Antibody Fv designs against a Thiothrix AlpA family phage regulatory protein

The site posed a mixed chemical problem: its helices offered hydrophobic side chains interspersed with charged and polar ones, and a short polar tail lay alongside. A binder had to cover the nonpolar surface without leaving buried polar groups unpaired.

Target, an AlpA family phage regulatory protein from Thiothrix sp.: MTHEENLNMDKLLKLRDVIEMTSLSKTEIYRRMAKGTFPKSCKLGDNCSRWKQSDIQAWISKQVSHG

Starting Fv: VH: QVQLPESGPRLVKPSETLSLTCSVSGESNNLYLLGVTWIRQHPGKGLEWIGNILFSRRTNYSPSLKTRLTISIDTSKNQFYLRLNSATAADTAVYYCARDNLAGRSRRHFILKMDVWGQGTTVTVSS VL: DIVMTQSPLSLPVTPGEPASISCRSSQSVLHSNGYNYLDWYLQKPGQSPQLLIYLASKRASGVPDRFSGSGSGTYFTLKISRVEAEDVGVYYCMQHRQPPHTFGQGTKVEIK

This is the structural model for those sequences.
């Protein structure tokens, strides 16, 4: 088996990670969430929002230009 | 290191379905795995694009294969699948999968690159 | 379909000398976002293809600076400033401006 570790476990991202991956500001992220044009977060507790990595990957891939 | 081994039967009978799996693995630095592209190479020939699937589930298929082709994804396993129905000898080739990773971003668009390729798997369609 | 035509198809080289491969597309691969959707790959003997240049001119990770790409629209060039023995193989350009994504026929680079 040449695989070292399976990467298919869905990682939960902090807001900072989402900002880095998307280049959107915090304000833009929450504005788009409110409009239904960005993945919803889940809460781990008060003020502790997380996003599934696969949801962010899917959102980025929708922005891919096909020409 | 991201790796994309292709697996599946190496011998397929004519009229049967050619089925391959691309398993994407590596360390946690694979934040920009945005899809997978399948490519094949006939014996002694150049590269032919088959199609792709993105994490959004959008697919693009080569028109010459579209009526027989299904590309799918299991995001929980980071596994990508190629199914080509009604195989003929003309489908004999080395099959590759490649990671679609972020190449660039403009104001409203993300652009991808095939930056890591699998080792390839030879599929022979023969009686 | 956008047809990609490479020249030359066979390129014998002497180590230490420069090499140049051209790629012409039947339609522009320049997108309104300002990028040329043109990538270059090298397939060394017995190996999978590897990305060399993406978006016409950007070197992929780990690719030596002796490789450079240039061009825009419908005409692109890959240059190797000083060919090394490890550079042998088949070079392909590829457009992904629109599906189906298409490759050139390949340019086989080999040592004389």
């Amino acid at each position: 088996m040449t695989h070292e570790e399976n990467l298919n476990m869905d990682k939960l991202l902090k807001l900072r990670d989402v900002i880095e991956m998307t280049s959107l500001s915090k304000t833009e992220i929450y504005r788009r969430m409110a409009k239904g044009t960005f993945p919803k977060s889940c809460k781990l507790g008060d003020n502790c929002s997380r996003w599934k990595q696969s949801d962010i990957q899917a959102w980025i891939s929708k922005q891919v230009s096909h020409g | 290191q991201v790796q994309l081994p292709e697996s599946g039967p190496r011998l397929v009978k004519p009229s049967e379905t050619l089925s391959l799996t691309c398993s994407v693995s590596g360390e946690s630095n694979n934040l920009y795995l945005l899809g997978v592209t399948w490519i094949r190479q006939h014996p002694g020939k150049g590269l032919e694009w088959i199609g792709n699937i993105l994490f959004s589930r959008r697919t693009n298929y080569s028109p010459s294969l579209k009526t027989r082709l299904t590309i799918s994804i299991d995001t929980s396993k980071n596994q990508f699948y190629l199914r080509l129905n009604s195989a003929t000898a003309a489908d004999t080739a080395v099959y590759y999968c490649a990671r679609d990773n972020l190449a660039g971003r403009s104001r409203r668009h993300f652009i991808l690159k095939m930056d890591v390729w699998g080792q390839g798997t030879t599929v022979t369609v023969s009686s | 379909d956008i047809v990609m035509t490479q020249s030359p198809l066979s390129l014998p080289v002497t180590p230490g000398e420069p090499a140049s491969i051209s790629c012409r597309s039947s339609q522009s691969v320049l997108h309104s976002n300002g990028y040329n959707y043109l990538d270059w790959y090298l397939q060394k003997p017995g190996q999978s293809p590897q990305l060399l240049i993406y978006l016409a001119s950007k070197r992929a990770s780990g690719v030596p600076d002796r490789f450079s790409g240039s061009g825009s629209g419908t005409y692109f060039t890959l240059k190797i400033s000083r060919v090394e023995a490890e550079d042998v193989g088949v070079y392909y350009c590829m457009q992904h401006r629109q599906p189906p994504h298409t490759f050139g026929q390949g340019t086989k680079v080999e040592i004389k």

All structures and changes in binding came from computation, not experiment. Binder residues are marked HC (heavy chain) or LC (light chain), and unmarked residues are the target's. Numbering is sequential along each chain. The starting Fv was the first running best.

1. HC Leu31Asp replaced a CDR-H1 leucine that lay against Met21 and Gln53. The predicted effect on binding was null, and the edit was not kept. The aspartate held no steady contact, suggesting that the leucine's packing had contributed little.

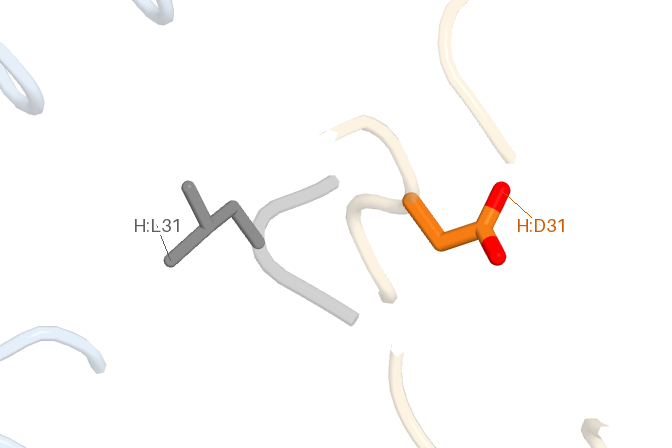
HC Leu31Asp, with the old binder laid onto the new pose; close-ups show old side chains gray, new ones orange and target residues blue, though none is near enough here. Each close-up shows one of several predicted models, with close polar atoms joined by dashes; the discussion ignores those that don't recur across predictions.

2. HC Leu31Arg/LC Pro99Phe changed the same leucine and a CDR-L3 proline that grazed His66. The modelled interface bound better, and this mutant became the running best. The arginine regained the leucine's packing partners, formed salt bridges with Asp17 and Glu20, and hydrogen-bonded to Gln57 through its backbone. The phenylalanine rested on His66, while HC Arg105 lost its bond to the Thr22 backbone. A long cation plausibly suited the acidic patch, although either edit could have supplied the gain.

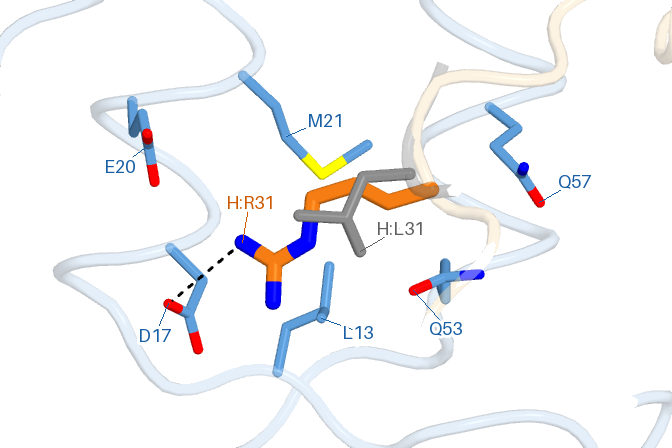
HC Leu31Arg with target Asp17, Glu20, Met21, Gln53 and Gln57.

3. HC Asn30Pro/Leu34Pro altered two CDR-H1 residues: the asparagine's backbone bonded to Gln57, and the leucine touched Gln57 and Ile60. The computed result was a large loss relative to the running best, with no reliable pose. Proline lacks an amide hydrogen and restricts the backbone, so two of them may have distorted the loop.

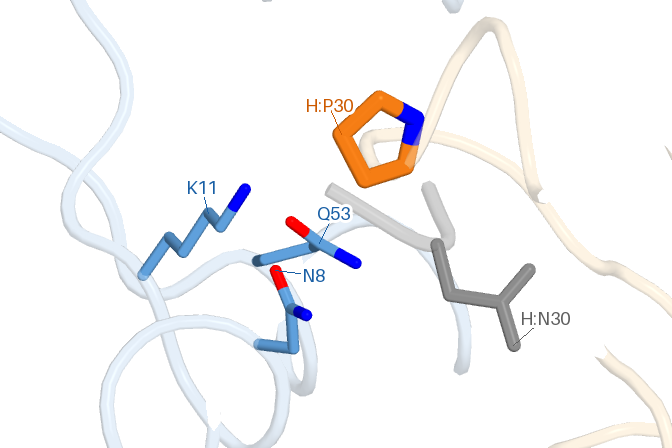
HC Asn30Pro with target Asn8, Lys11 and Gln53.

4. HC Ser56Asn/Arg58Tyr edited CDR-H2, where the serine hydrogen-bonded to Ser61 through both backbone and side chain and touched Lys62; the arginine had no stable partner. The predicted effect was unfavorable. The asparagine lay on Ala58, Ser61 and Lys62 without either bond, and the tyrosine only brushed His66. Losing the compact hydroxyl's fit was a likely cost, even though HC Leu34 and HC Phe55 gained backbone bonds to Ser61.

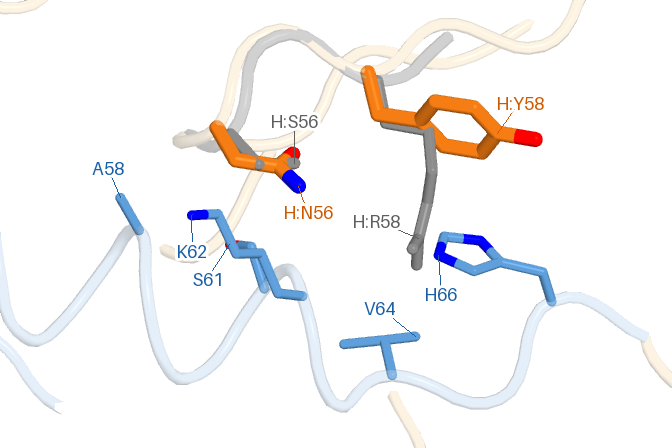
HC Ser56Asn/Arg58Tyr with target Ala58, Ser61, Lys62, Val64 and His66.

5. HC Asn29Asp/LC His96Tyr replaced an asparagine that skimmed Lys11 and Gln53 and a CDR-L3 histidine with no steady contact. The mutant was predicted to bind better and became the running best. The tyrosine packed on His66 and made a backbone-to-backbone bond with Gly67, which LC Phe99 now also touched; LC Tyr37 lost its packing on Ser65. The aspartate merely grazed Gln53. A closer hold on the tail seemed the likelier explanation, but the edits were not separated.

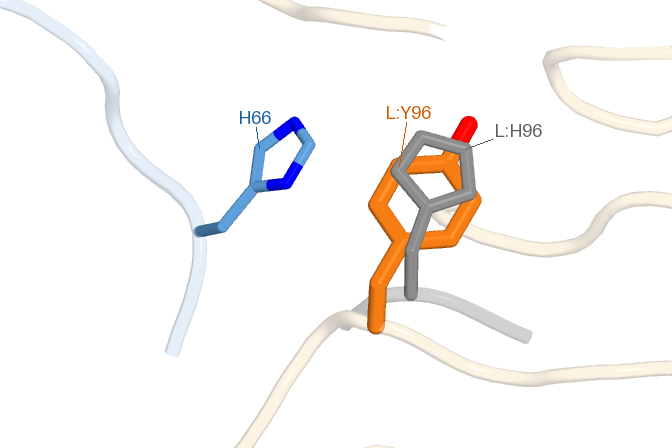
LC His96Tyr with target His66.

6. HC Lys113Glu reversed the charge of a CDR-H3 residue that had no lasting target contact. Computed binding showed a gain, making this the running best. The glutamate also had no partner, so any benefit was presumably indirect. HC Leu102 gained packing on Ile60, HC Ile111 on His66, and LC His101 bonded to the Gly67 backbone. In exchange, HC Leu54 left Val64, HC His109 loosened from Ser65, and HC Phe110 lost its backbone bond with Gln63.

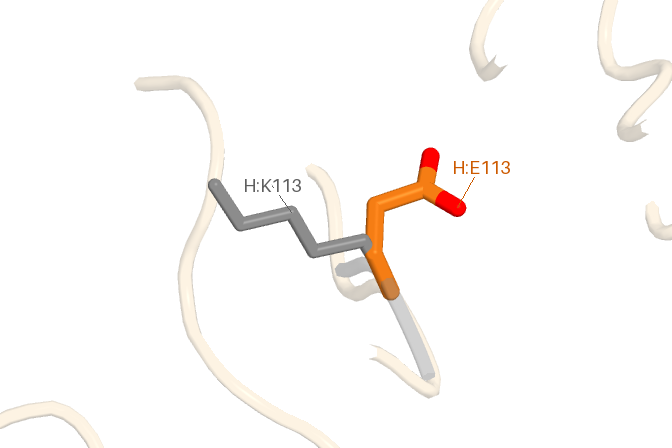
HC Lys113Glu, with no target residue close enough to be drawn.

7. HC Phe110Leu/LC Tyr37Asn removed two rings. The CDR-H3 phenylalanine sat against Thr22, Trp59, Ile60 and Gln63, with backbone bonds to Ser65; the CDR-L1 tyrosine bonded to Ser65 and packed on His66. The predicted effect was strongly unfavorable. The leucine reached only Gln63 and Val64, the asparagine held nothing, and neighboring CDR-H3 contacts with Ile60 and His66 disappeared. Leucine probably could not fill the ring's place, though both edits removed contacts.

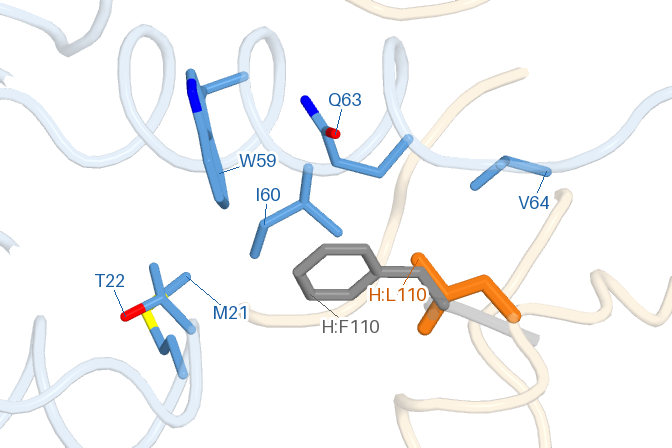
HC Phe110Leu with target Thr22, Trp59, Ile60, Gln63 and Val64.

8. HC Arg31Tyr/Phe55His exchanged the arginine paired with Asp17 and Glu20 and a CDR-H2 phenylalanine lying on Gln57 and Ala58. The modelled interface bound far worse, and no trustworthy pose emerged. Tyrosine could not form salt bridges, and histidine offered a smaller, more polar ring; either might have been responsible.

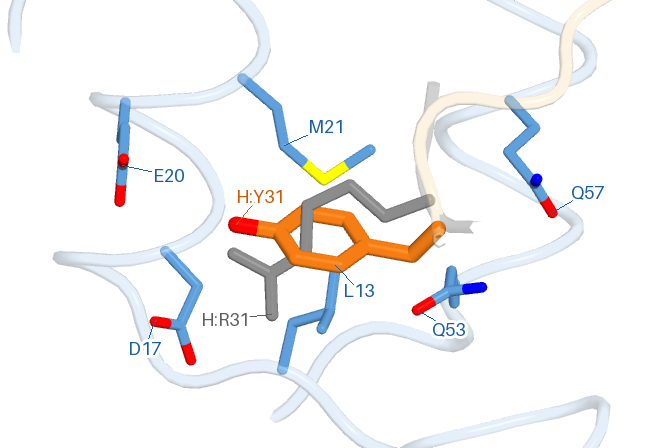
HC Arg31Tyr with target Asp17, Glu20, Met21, Gln53 and Gln57.

9. HC Phe55Asn changed only the ring on Gln57 and Ala58. The computed result was a loss relative to the running best. The asparagine kept Gln57 but not Ala58, HC Ser56 lost both bonds to Ser61, and HC Leu112 lost its packing on His66. The ring appeared both to cover the helix and to position the neighboring serine.

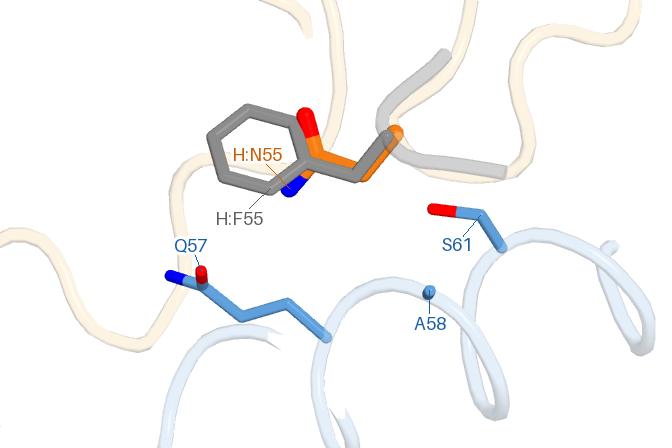
HC Phe55Asn with target Gln57, Ala58 and Ser61.

10. HC Arg31Ser/Leu34Val shortened the salt-bridging arginine and the leucine on Gln57 and Ile60. The predicted effect was unfavorable. The serine bonded to Gln53 and kept the backbone bond to Gln57, but both salt bridges and the Met21 packing were gone. Since the valine retained its partners and added Ser61, the missing arginine was the more probable cause.

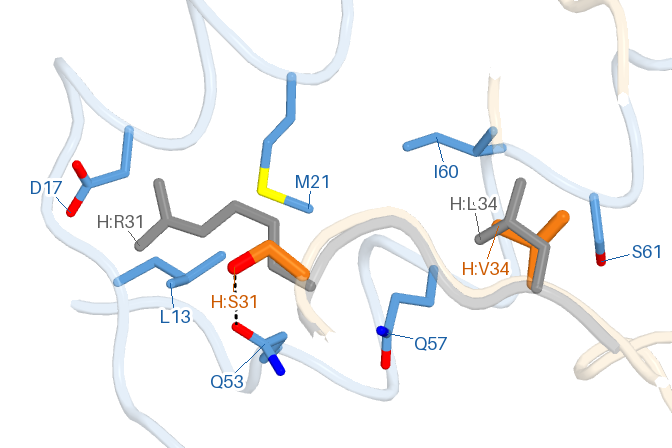
HC Arg31Ser/Leu34Val with target Asp17, Met21, Gln53, Gln57, Ile60 and Ser61.

11. HC Leu34Thr/Phe110Asn put polar groups in place of two hydrophobic side chains that both touched Ile60. The mutant was predicted to bind far worse and could not be placed with confidence. Polar replacements were presumably poor partners for the nonpolar surface around Ile60, though their separate costs were unknown.

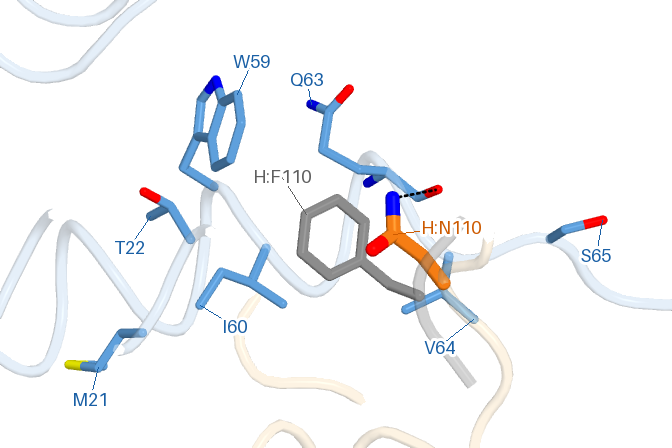
HC Phe110Asn with target Thr22, Trp59, Ile60, Gln63 and Ser65.

12. HC Phe55Gly deleted the side chain covering Gln57 and Ala58. Computed binding showed a large loss. The pose shifted, leaving the glycine in faint contact with Ser54 and Gln57; HC Asn30 gained a backbone bond to Qln53's neighborhood at Gln53, while HC Leu112 lost its His66 packing. Together with the milder asparagine result, this suggested that bulk here helped seat the binder.

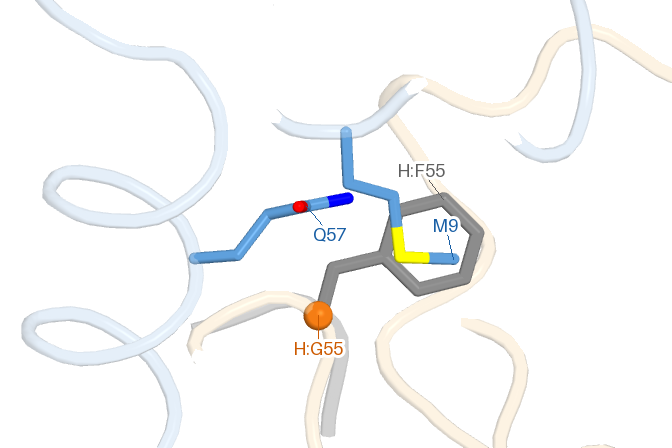
HC Phe55Gly, with the old binder laid onto the new pose, and target Met9 and Gln57.

13. HC Phe110Lys/Leu112Trp replaced the ring against Trp59 and Ile60 and a CDR-H3 leucine that packed on Val64 and His66, with a backbone bond to His66. The predicted effect was strongly unfavorable. The lysine bonded to the Thr22 and Ser65 backbones and touched Val64, but left Trp59 and Ile60. The tryptophan kept the leucine's packing without its bond, and contacts with Gln53, Gln57 and Ser61 were lost elsewhere. New polar bonds apparently did not make up for the ring, although the bulky tryptophan may also have interfered.

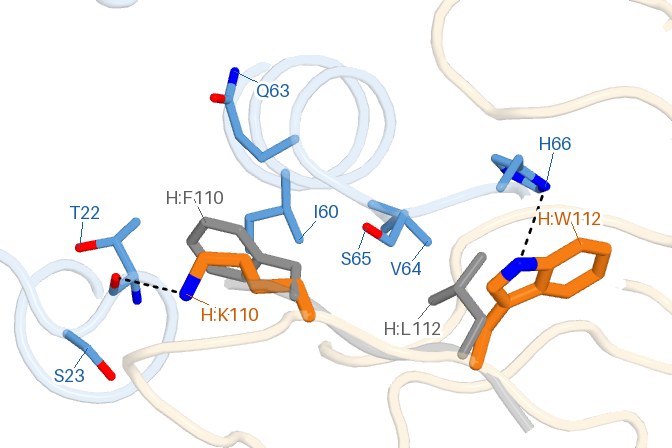
HC Phe110Lys/Leu112Trp with target Thr22, Ile60, Val64, Ser65 and His66.

14. HC Ser106Arg/LC Tyr37Ile changed a CDR-H3 serine that grazed Thr22 and Ser23 and the tyrosine on Ser65 and His66. The modelled interface bound about as before, and the running best stood. The arginine found no partner, and the isoleucine kept only the His66 packing. The tyrosine's hydrogen bond seemed dispensable, unless new contacts elsewhere with Met9 and Ser54 offset its loss.

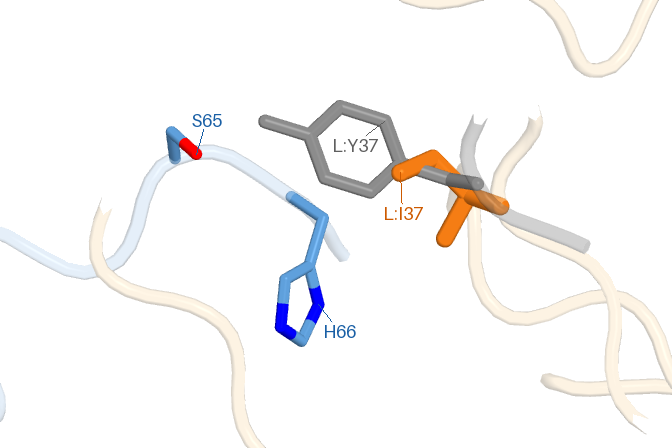
LC Tyr37Ile with target Ser65 and His66.

15. HC His109Tyr swapped a CDR-H3 ring that only skimmed Ser65. The computed result was parity with the running best, and the edit was not kept. The tyrosine's contact was equally faint, consistent with a peripheral position.

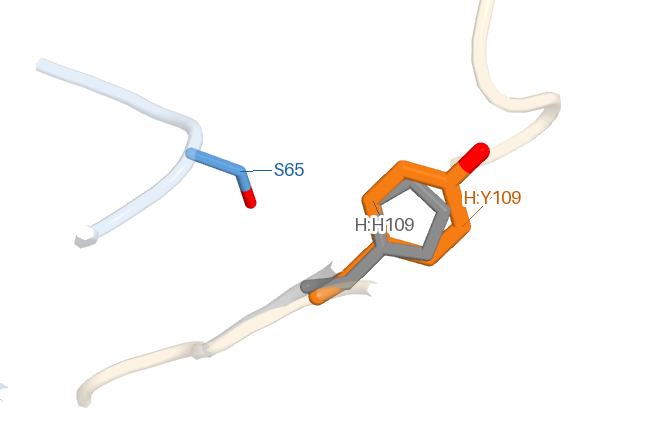
HC His109Tyr with target Ser65.

16. HC Ser106Arg/Ile111Leu changed the serine near Thr22 and Ser23 and a CDR-H3 isoleucine resting on His66. The predicted effect was unfavorable. Neither new residue held a contact, HC Leu112 lost its His66 packing, and the backbone bonds of HC Phe110 with Ser65 and LC Tyr96 with Gly67 broke. As the arginine had been tolerated in mutant 14, the altered branching of leucine was the likelier cause, though it was not tested alone.

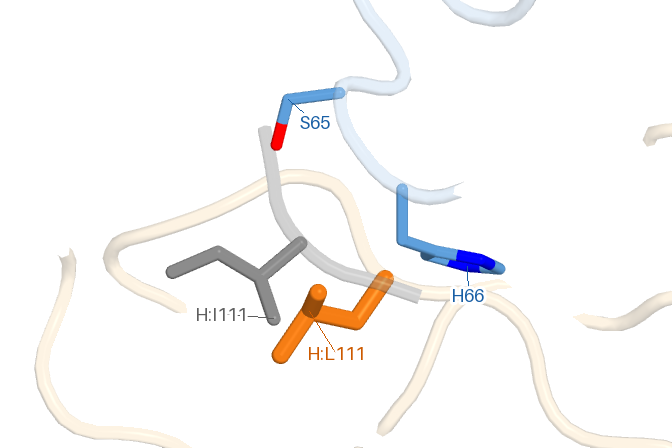
HC Ile111Leu with target Ser65 and His66.

The best design overall was mutant 6, carrying HC Asn29Asp/Leu31Arg/Lys113Glu and LC His96Tyr/Pro99Phe. It was predicted to bind far better than the start, with a confidently modelled interface.

Final Fv: VH: QVQLPESGPRLVKPSETLSLTCSVSGESDNRYLLGVTWIRQHPGKGLEWIGNILFSRRTNYSPSLKTRLTISIDTSKNQFYLRLNSATAADTAVYYCARDNLAGRSRRHFILEMDVWGQGTTVTVSS VL: DIVMTQSPLSLPVTPGEPASISCRSSQSVLHSNGYNYLDWYLQKPGQSPQLLIYLASKRASGVPDRFSGSGSGTYFTLKISRVEAEDVGVYYCMQYRQFPHTFGQGTKVEIK

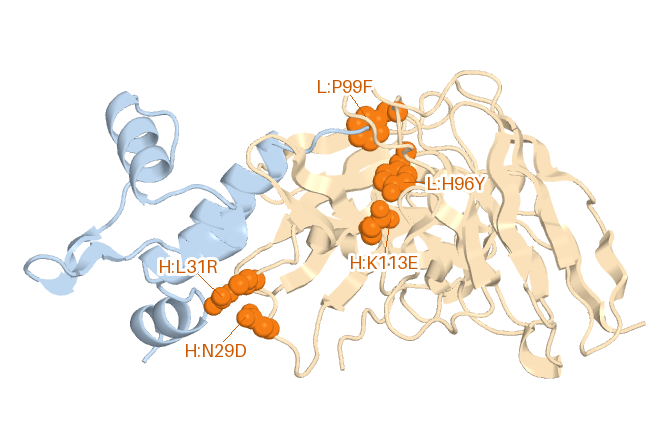
The final complex, with the target pale blue, the binder pale orange and side chains that differ from the start as orange spheres.

The predictions favored a hydrophobic core with polar anchors around it. The core had an aromatic ring at HC 110 against Trp59 and Ile60, aliphatic side chains at HC 34 and HC 102 on Ile60, and phenylalanine at HC 55 over Gln57 and Ala58. The preferred anchors were arginine at HC 31 for Asp17 and Glu20, and serine at HC 56 for Ser61. The Ser65–Gly67 tail was best held by backbone bonds and packing from HC Ile111, HC Leu112, LC Tyr96 and LC Phe99. Glutamate was favored over lysine at HC 113 despite making no contact, while HC 109 accepted either ring tried. The predictions argued against smaller or polar side chains at HC 55 and HC 110, against giving up the salt bridges or the Ser61 bonds, and against paired prolines in CDR-H1, although many of these preferences rested on double edits.